# Editing a nanobody against RecX

The target was the regulatory protein RecX from Gammaproteobacteria.

Target sequence: MSESADIRRAAMNLLARREHSRQELFEKLQRRFSQELVDPELDRLADENLQSDERFTESFIRSRLARYQGPARIRGELRQRGVQEALYERVLSGIPVDWFALLAELNQRKFAGAPAANAAEKARRIRFFQYRGFSFDQISSLMD

Starting nanobody, numbered sequentially along the chain: EVQLVESGGGLVQAGGSLRLSCVASGIINISGLYAWYRQPPGNERDWVATIFRKTTEYADSVKGRFTVSRDNAKNTLYLQMNSLEPEDTATYYCWDREDKIWGQGTLVTVSS

Modelled complex:
Amino acid sequence: MSESADIRRAAMNLLARREHSRQELFEKLQRRFSQELVDPELDRLADENLQSDERFTESFIRSRLARYQGPARIRGELRQRGVQEALYERVLSGIPVDWFALLAELNQRKFAGAPAANAAEKARRIRFFQYRGFSFDQISSLMD
Amino acid sequence: EVQLVESGGGLVQAGGSLRLSCVASGIINISGLYAWYRQPPGNERDWVATIFRKTTEYADSVKGRFTVSRDNAKNTLYLQMNSLEPEDTATYYCWDREDKIWGQGTLVTVSS
Repeated sequence: MSESADIRRAAMNLLARREHSRQELFEKLQRRFSQELVDPELDRLADENLQSDERFTESFIRSRLARYQGPARIRGELRQRGVQEALYERVLSGIPVDWFALLAELNQRKFAGAPAANAAEKARRIRFFQYRGFSFDQISSLMD
Repeated sequence: EVQLVESGGGLVQAGGSLRLSCVASGIINISGLYAWYRQPPGNERDWVATIFRKTTEYADSVKGRFTVSRDNAKNTLYLQMNSLEPEDTATYYCWDREDKIWGQGTLVTVSS
């Protein structure tokens, strides 16, 4: 049995549970196997469509939307997982998202729609929403 | 919502065969990934086999003995288990990756 077959089985075990980006698989597999052997196997899995950065990206975006994450954070996390910008921008554009509506729902869940008591509280809320990945324009529309 | 129901488990002597079925209550996703897992007594669930489109893959411990297949018209997944060994004793579960749904499991006991 070759180490290549062991790598393929390990990768398929990971992919059976959920989609993974190529970079995620690489980082997990290189803990057990040499990089020189992992890369060609990941190329084969992608060629066979068993692994797909595109499917991973769509699954990831939908998961993060369910957690009320804004567009800047979603983009940053996809970049960290090795997804190319052209790919995640295309996938994101194909998912109809009303970012203001998502932010408004987050605000309702977090603060029950209550206005900020003072300027310091307003500033804390703005920082919270920015950390969640919403833009200044989106937050300004909500807070004004 | 899709539900998965496994059947076909039972007691079998070592060297014997069983065929497990996993029937989906809804429409099976032809493009989706389905898998069989097993949980030996007192242990974690272990991956057994995957079917994804035309591709099948198997854990090393079952390769050559087990075959996974799918009948899309019947919304059914199968696991044909041949040359069974006592170490194959486990509760077998089917898994729908896209819907994140487990079946209830079917017990397979292989006596020596």

All structures and binding effects described here were computed, and none should be taken as an experimental finding.

1. The predicted verdict on Leu33Tyr with Thr55His was greatly reduced binding relative to the starting design, which remained the template, or best design so far. Binder Leu33 in CDR1 had rested on target Ala16, and binder Thr55 in CDR2 on target Leu50. The variant could not be placed reliably. Two rings may have crowded these sites, but their effects could not be separated.

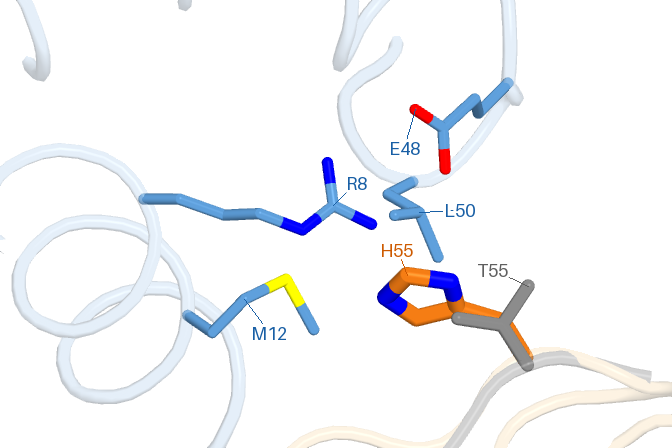
Thr55His laid onto the template's pose, with the old side chain gray, the new one orange, and target Arg8, Met12, Glu48 and Leu50 blue. Throughout, dashed lines are the polar contacts of just the one model drawn; a bond that most other predictions lack is treated as absent in the text.

2. The Leu33Arg and Arg97Ala variant was dropped, as it was predicted to bind far worse. In the template, CDR3 Arg97 hydrogen-bonded to the backbone of target Leu15, lay along Ala16 through Glu19, and formed a salt bridge with Glu19. Alanine could supply neither polar interaction, while arginine at binder position 33 brought charge to a nonpolar contact. Either might explain why no dependable pose emerged.

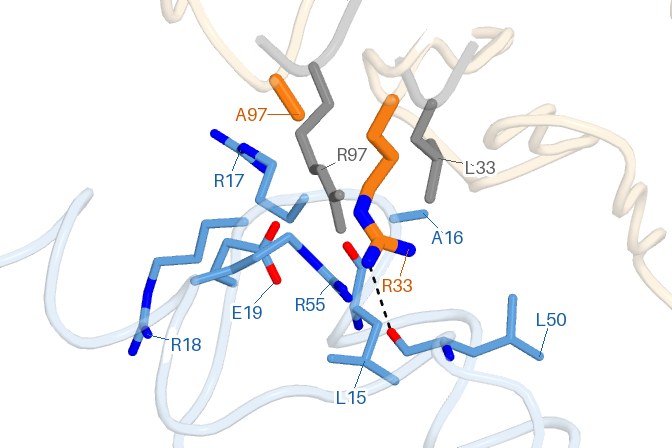
Arg97Ala and Leu33Arg, with target Leu15 through Glu19, Leu50 and Arg55.

3. With Arg53Asp and Tyr58Phe, the binder was expected to bind more tightly, and both CDR2 edits entered the template. Binder Arg53 had sat near the similarly charged target Arg55, whereas Asp53 made no persistent contact. Binder position 58 only grazed target Arg9 with either ring, and binder Thr50 gained contact with target Met12. Relief of charge repulsion was a plausible cause, although neither edit was tested alone.

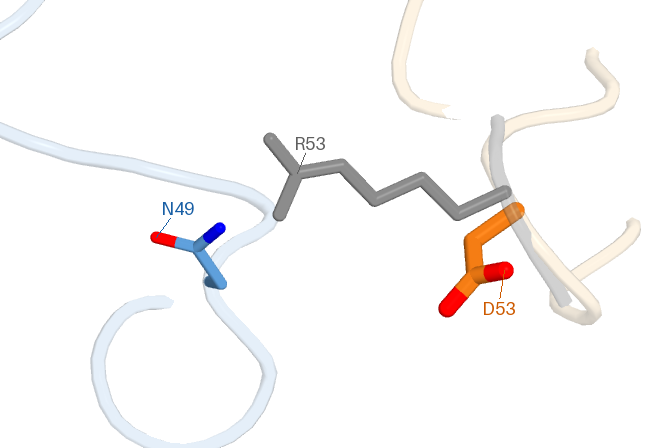
Arg53Asp, with target Asn49.

4. The computed verdict on Glu57Asp was much weaker binding, so the template stood. Binder Glu57 in CDR2 had packed against target Arg8 and Met12 and formed a salt bridge with Arg8. Aspartate, one carbon shorter, kept the bridge but lost the packing and lay near the negative target Glu48. Binder Asp60 also lost its bridge to target Arg9. In this setting, those costs apparently outweighed new hydrogen bonds from framework Tyr37 and Asp46 to target Asn13.

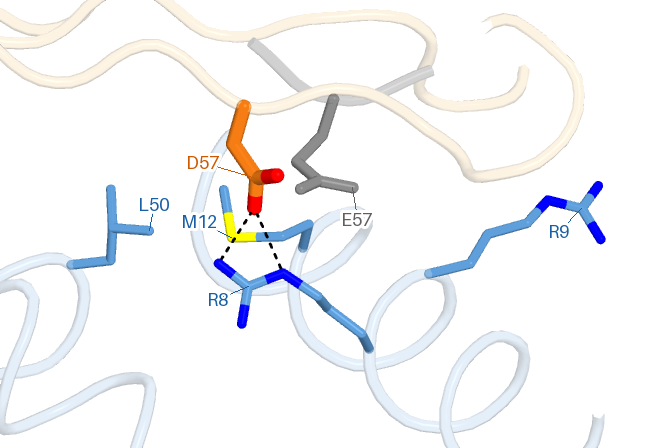
Glu57Asp, with target Arg8, Arg9, Met12 and Leu50.

5. The Glu57Leu variant was discarded, with far poorer predicted binding. Leucine could in principle pack against target Met12, but it had no charge to pair with target Arg8. No reliable pose was found, suggesting that a nonpolar side chain could not stand in for the acid.

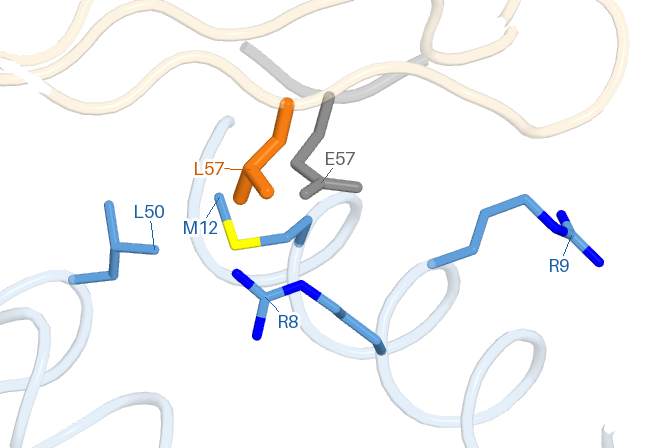
Glu57Leu, with target Arg8, Arg9, Met12 and Leu50.

6. With Arg97Asp and Lys100Glu, the binder was expected to bind far less tightly, and neither CDR3 edit was kept. Binder Arg97 had paired with target Glu19, while binder Lys100 had only brushed target Ser59. Reversing both charges left the placement uncertain. An acid facing target Glu19 could have turned attraction into repulsion, though this step did not isolate that effect.

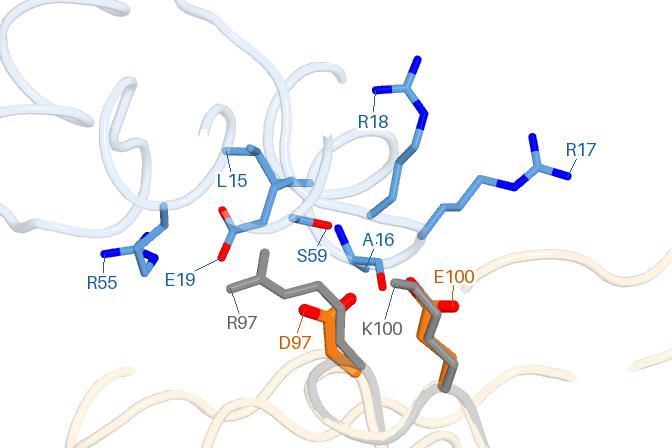
Arg97Asp and Lys100Glu laid onto the template's pose, with target Leu15 through Glu19, Arg55 and Ser59.

7. The modelled verdict on Thr50Val was improved binding, and this CDR2 edit joined the template. Threonine had touched target Met12, while valine touched both Met12 and Ala16. Exchanging a hydroxyl for a methyl group probably suited this nonpolar helix face while adding little bulk. Binder Trp95 also gained packing and a backbone hydrogen bond at target Arg17, although binder Trp47 lost contact with target Met12.

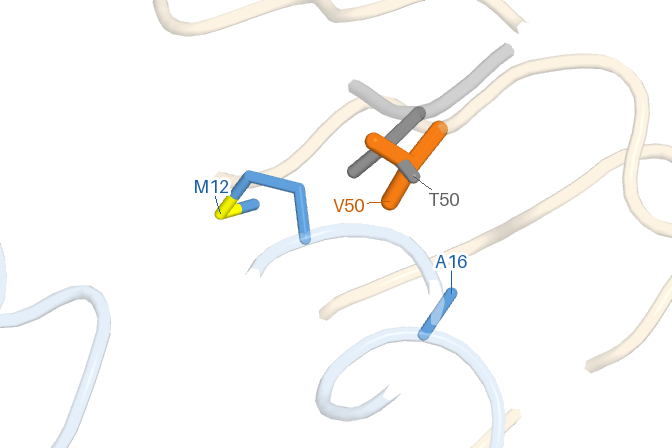
Thr50Val, with target Met12 and Ala16.

8. The Leu33Trp variant was set aside, as it was predicted to bind worse. Leucine had touched only target Ala16, whereas tryptophan also reached Met12, Leu15 and Leu50. However, binder Phe52 lost its contact with target Arg55. The large ring may have gained its own contacts at the expense of a neighbour's fit.

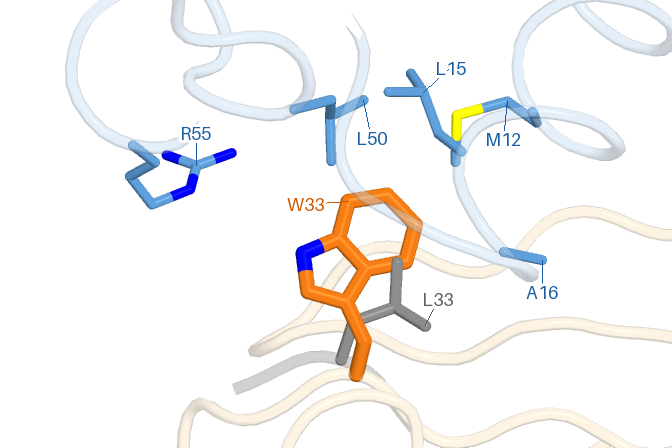
Leu33Trp, with target Met12, Leu15, Ala16, Leu50 and Arg55.

9. With Leu33Asp and Thr55Ser, binding was expected to be much weaker, and the template was retained. The original side chains had met target Ala16 and Leu50, respectively, but the variant had no trustworthy pose. Burying aspartate against a nonpolar surface is costly, and serine lacks threonine's methyl group, so either edit could have contributed.

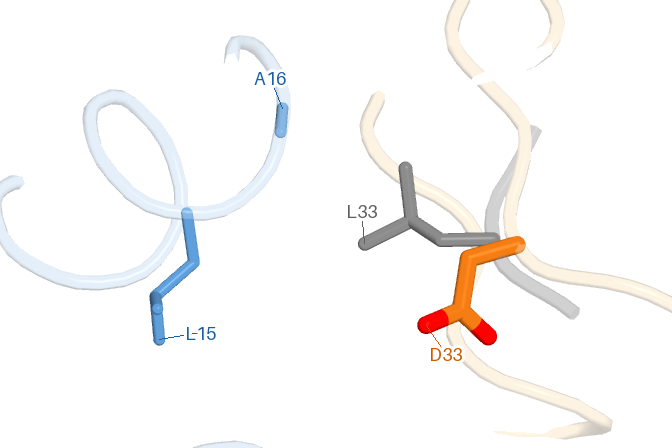
Leu33Asp laid onto the template's pose, with target Leu15 and Ala16.

10. The predicted verdict on Leu33Tyr with Phe52Asn was sharply reduced binding, and both were dropped. Binder Phe52 in CDR2 had lain against target Leu50 and Arg55. Small, polar asparagine probably could not replace that broad surface, while tyrosine added bulk opposite target Ala16. No convincing pose emerged, and the share of each edit remained unknown.

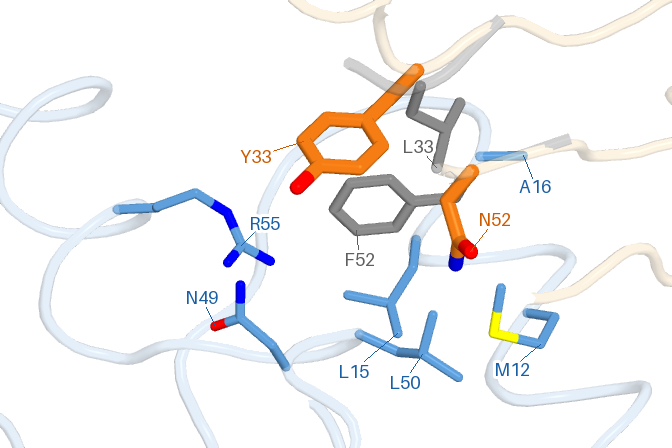
Phe52Asn and Leu33Tyr laid onto the template's pose, with target Met12, Leu15, Ala16, Asn49, Leu50 and Arg55.

11. The Phe52Tyr variant was rejected, with much worse computed binding. Tyrosine stayed against target Leu50 and formed hydrogen bonds to the side chain and backbone of target Asn49, but no longer packed against target Arg55. Hydrogen bonds at an interface replace bonds to water, so these may have offered too little to repay the lost packing.

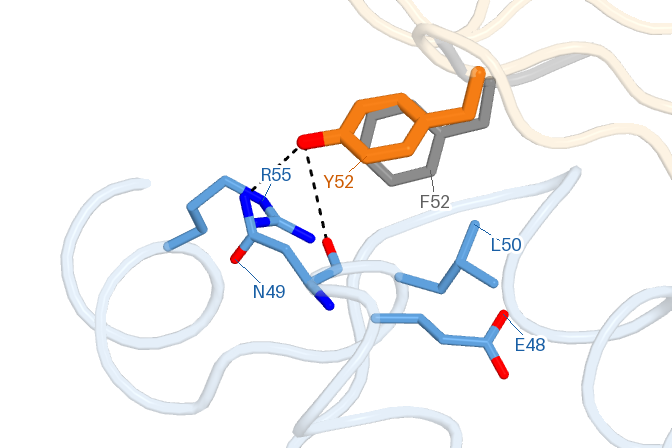
Phe52Tyr, with target Glu48, Asn49, Leu50 and Arg55.

12. With Leu33Gly and Glu57Asp, the binder was expected to bind about as tightly, so the template did not change. Glycine made no lasting contact, but binder Ala35 and Tyr37 took up packing against target Ala16, and Tyr37 hydrogen-bonded to the backbone of target Asn13. Binder Glu57 had bridged target Arg8 and Arg9 in this template. Asp57 bridged only Arg8, touched target Leu50 and again lay near target Glu48. Removing leucine may have let the interface settle around the shorter acid, although the template had also acquired Val50 since step 4.

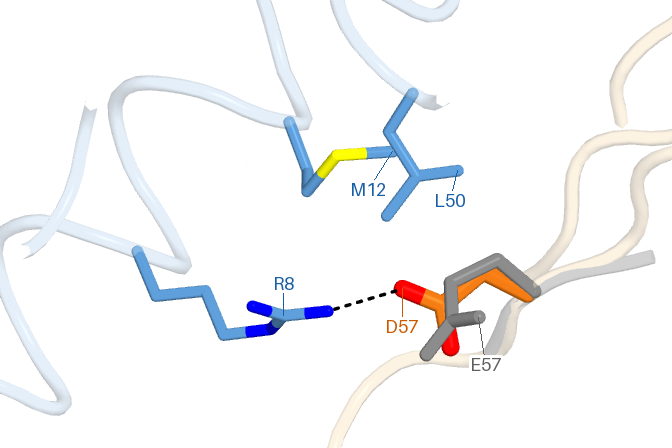
Glu57Asp, with the old binder laid onto the new pose beside target Arg8, Met12 and Leu50.

13. The modelled verdict on Phe58Trp with Arg97Gly was a large loss of binding, and neither was carried forward. Binder Phe58 had scarcely reached target Arg9, whereas Arg97 had engaged the target's Leu15 backbone and Arg17 through Glu19. The variant could not be positioned with confidence. Loss of arginine was the likelier cause, in line with steps 2 and 6, though each included a second edit.

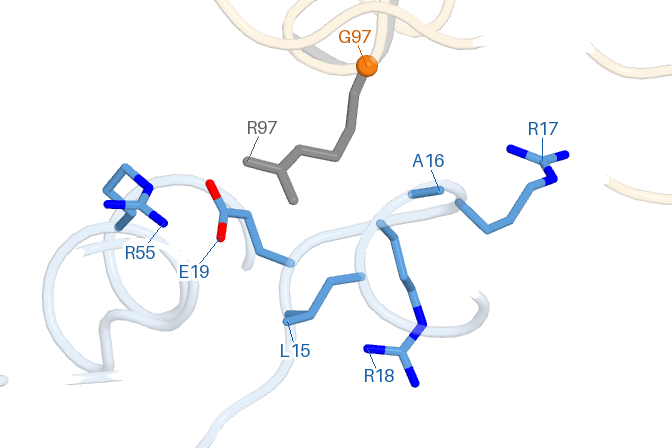
Arg97Gly laid onto the template's pose, with target Leu15 through Glu19 and Arg55.

14. The Val50Trp and Lys100Arg variant was dropped, being predicted to bind far worse. The binder adopted a different pose, in which Trp50 met target Met12 and Leu50 but lacked valine's contact with Ala16. Binder Arg100 formed a salt bridge with target Glu19, whereas lysine had merely skimmed target Ser59 and Ser63. Tryptophan's bulk or the new charge pair could have favored the shift.

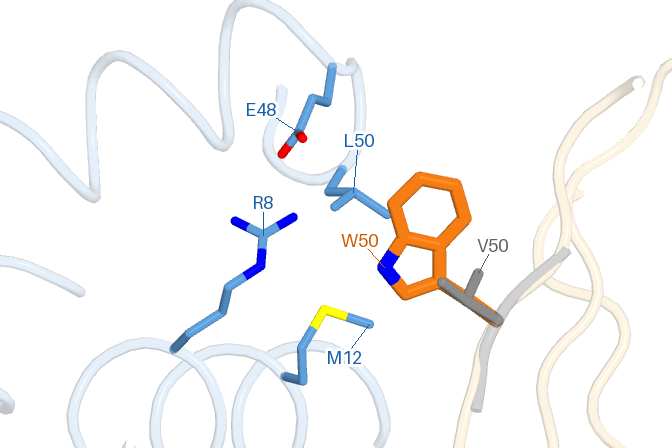
Val50Trp, with the old binder laid onto the new pose beside target Arg8, Met12, Glu48 and Leu50.

15. With Leu33Phe, the binder was expected to bind less tightly, so leucine stayed. The ring touched target Met12 and Leu50 in place of Ala16, and binder Phe52 again lost target Arg55. The parallel with step 8 suggested that an aromatic side chain here disturbed the neighbouring CDR2 packing.

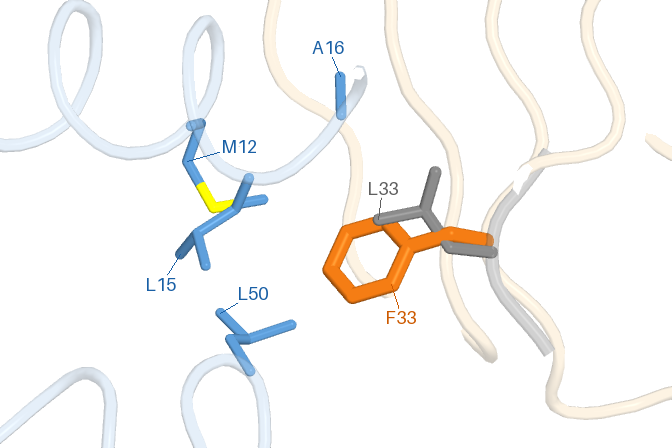
Leu33Phe, with target Met12, Leu15, Ala16 and Leu50.

16. The computed verdict on Thr55Ser was greatly reduced binding, and threonine was retained. Serine still touched target Leu50, yet binder Trp95 lost its packing and backbone hydrogen bond at target Arg17. Threonine's branched side chain may have steadied the pose, but the local contacts did not explain so large an effect.

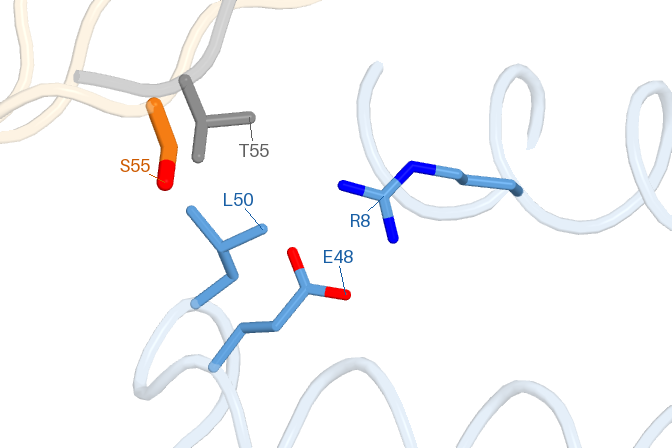
Thr55Ser, with target Arg8, Glu48 and Leu50.

The best design was the template from step 7, carrying Thr50Val, Arg53Asp and Tyr58Phe. It was predicted to bind far better than the starting nanobody, with a confidently modelled interface.

Final sequence: EVQLVESGGGLVQAGGSLRLSCVASGIINISGLYAWYRQPPGNERDWVAVIFDKTTEFADSVKGRFTVSRDNAKNTLYLQMNSLEPEDTATYYCWDREDKIWGQGTLVTVSS

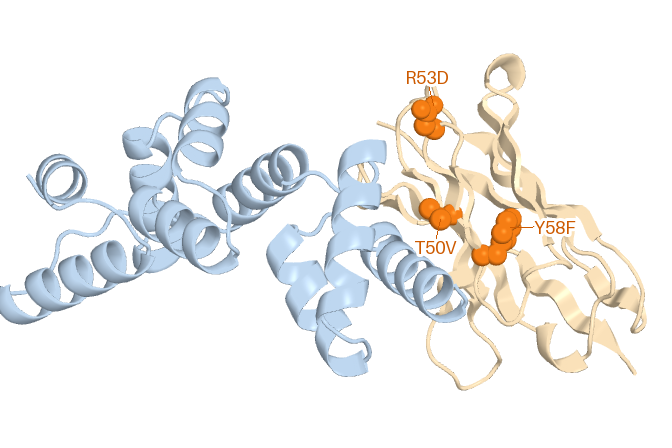
The final complex, with the target pale blue, the binder pale orange, and the Thr50Val, Arg53Asp and Tyr58Phe side chains as orange spheres.

Against the target's Met12 and Ala16, the predictions favored modest aliphatic side chains, binder Val50 and Leu33. At target Leu50 they favored binder Thr55 and Phe52, whose ring also reached target Arg55. Complementary charges accompanied this packing, with binder Glu57 pairing with target Arg8 and Arg9, binder Asp60 with target Arg9, and binder Arg97 with target Glu19. Binder Trp95 and Arg97 hydrogen-bonded to the target backbone from Leu15 to Arg17, while framework Trp47 and Trp102 added packing.

The predictions disfavored aromatic rings at binder position 33, leucine at 57, and even the conservative edits Phe52Tyr and Thr55Ser. Aspartate at 57 was tolerated only alongside Gly33 and Val50. Paired edits suggested, less firmly, avoiding charge at 33, bulk at 50, a positive residue at 53 and the removal of Arg97.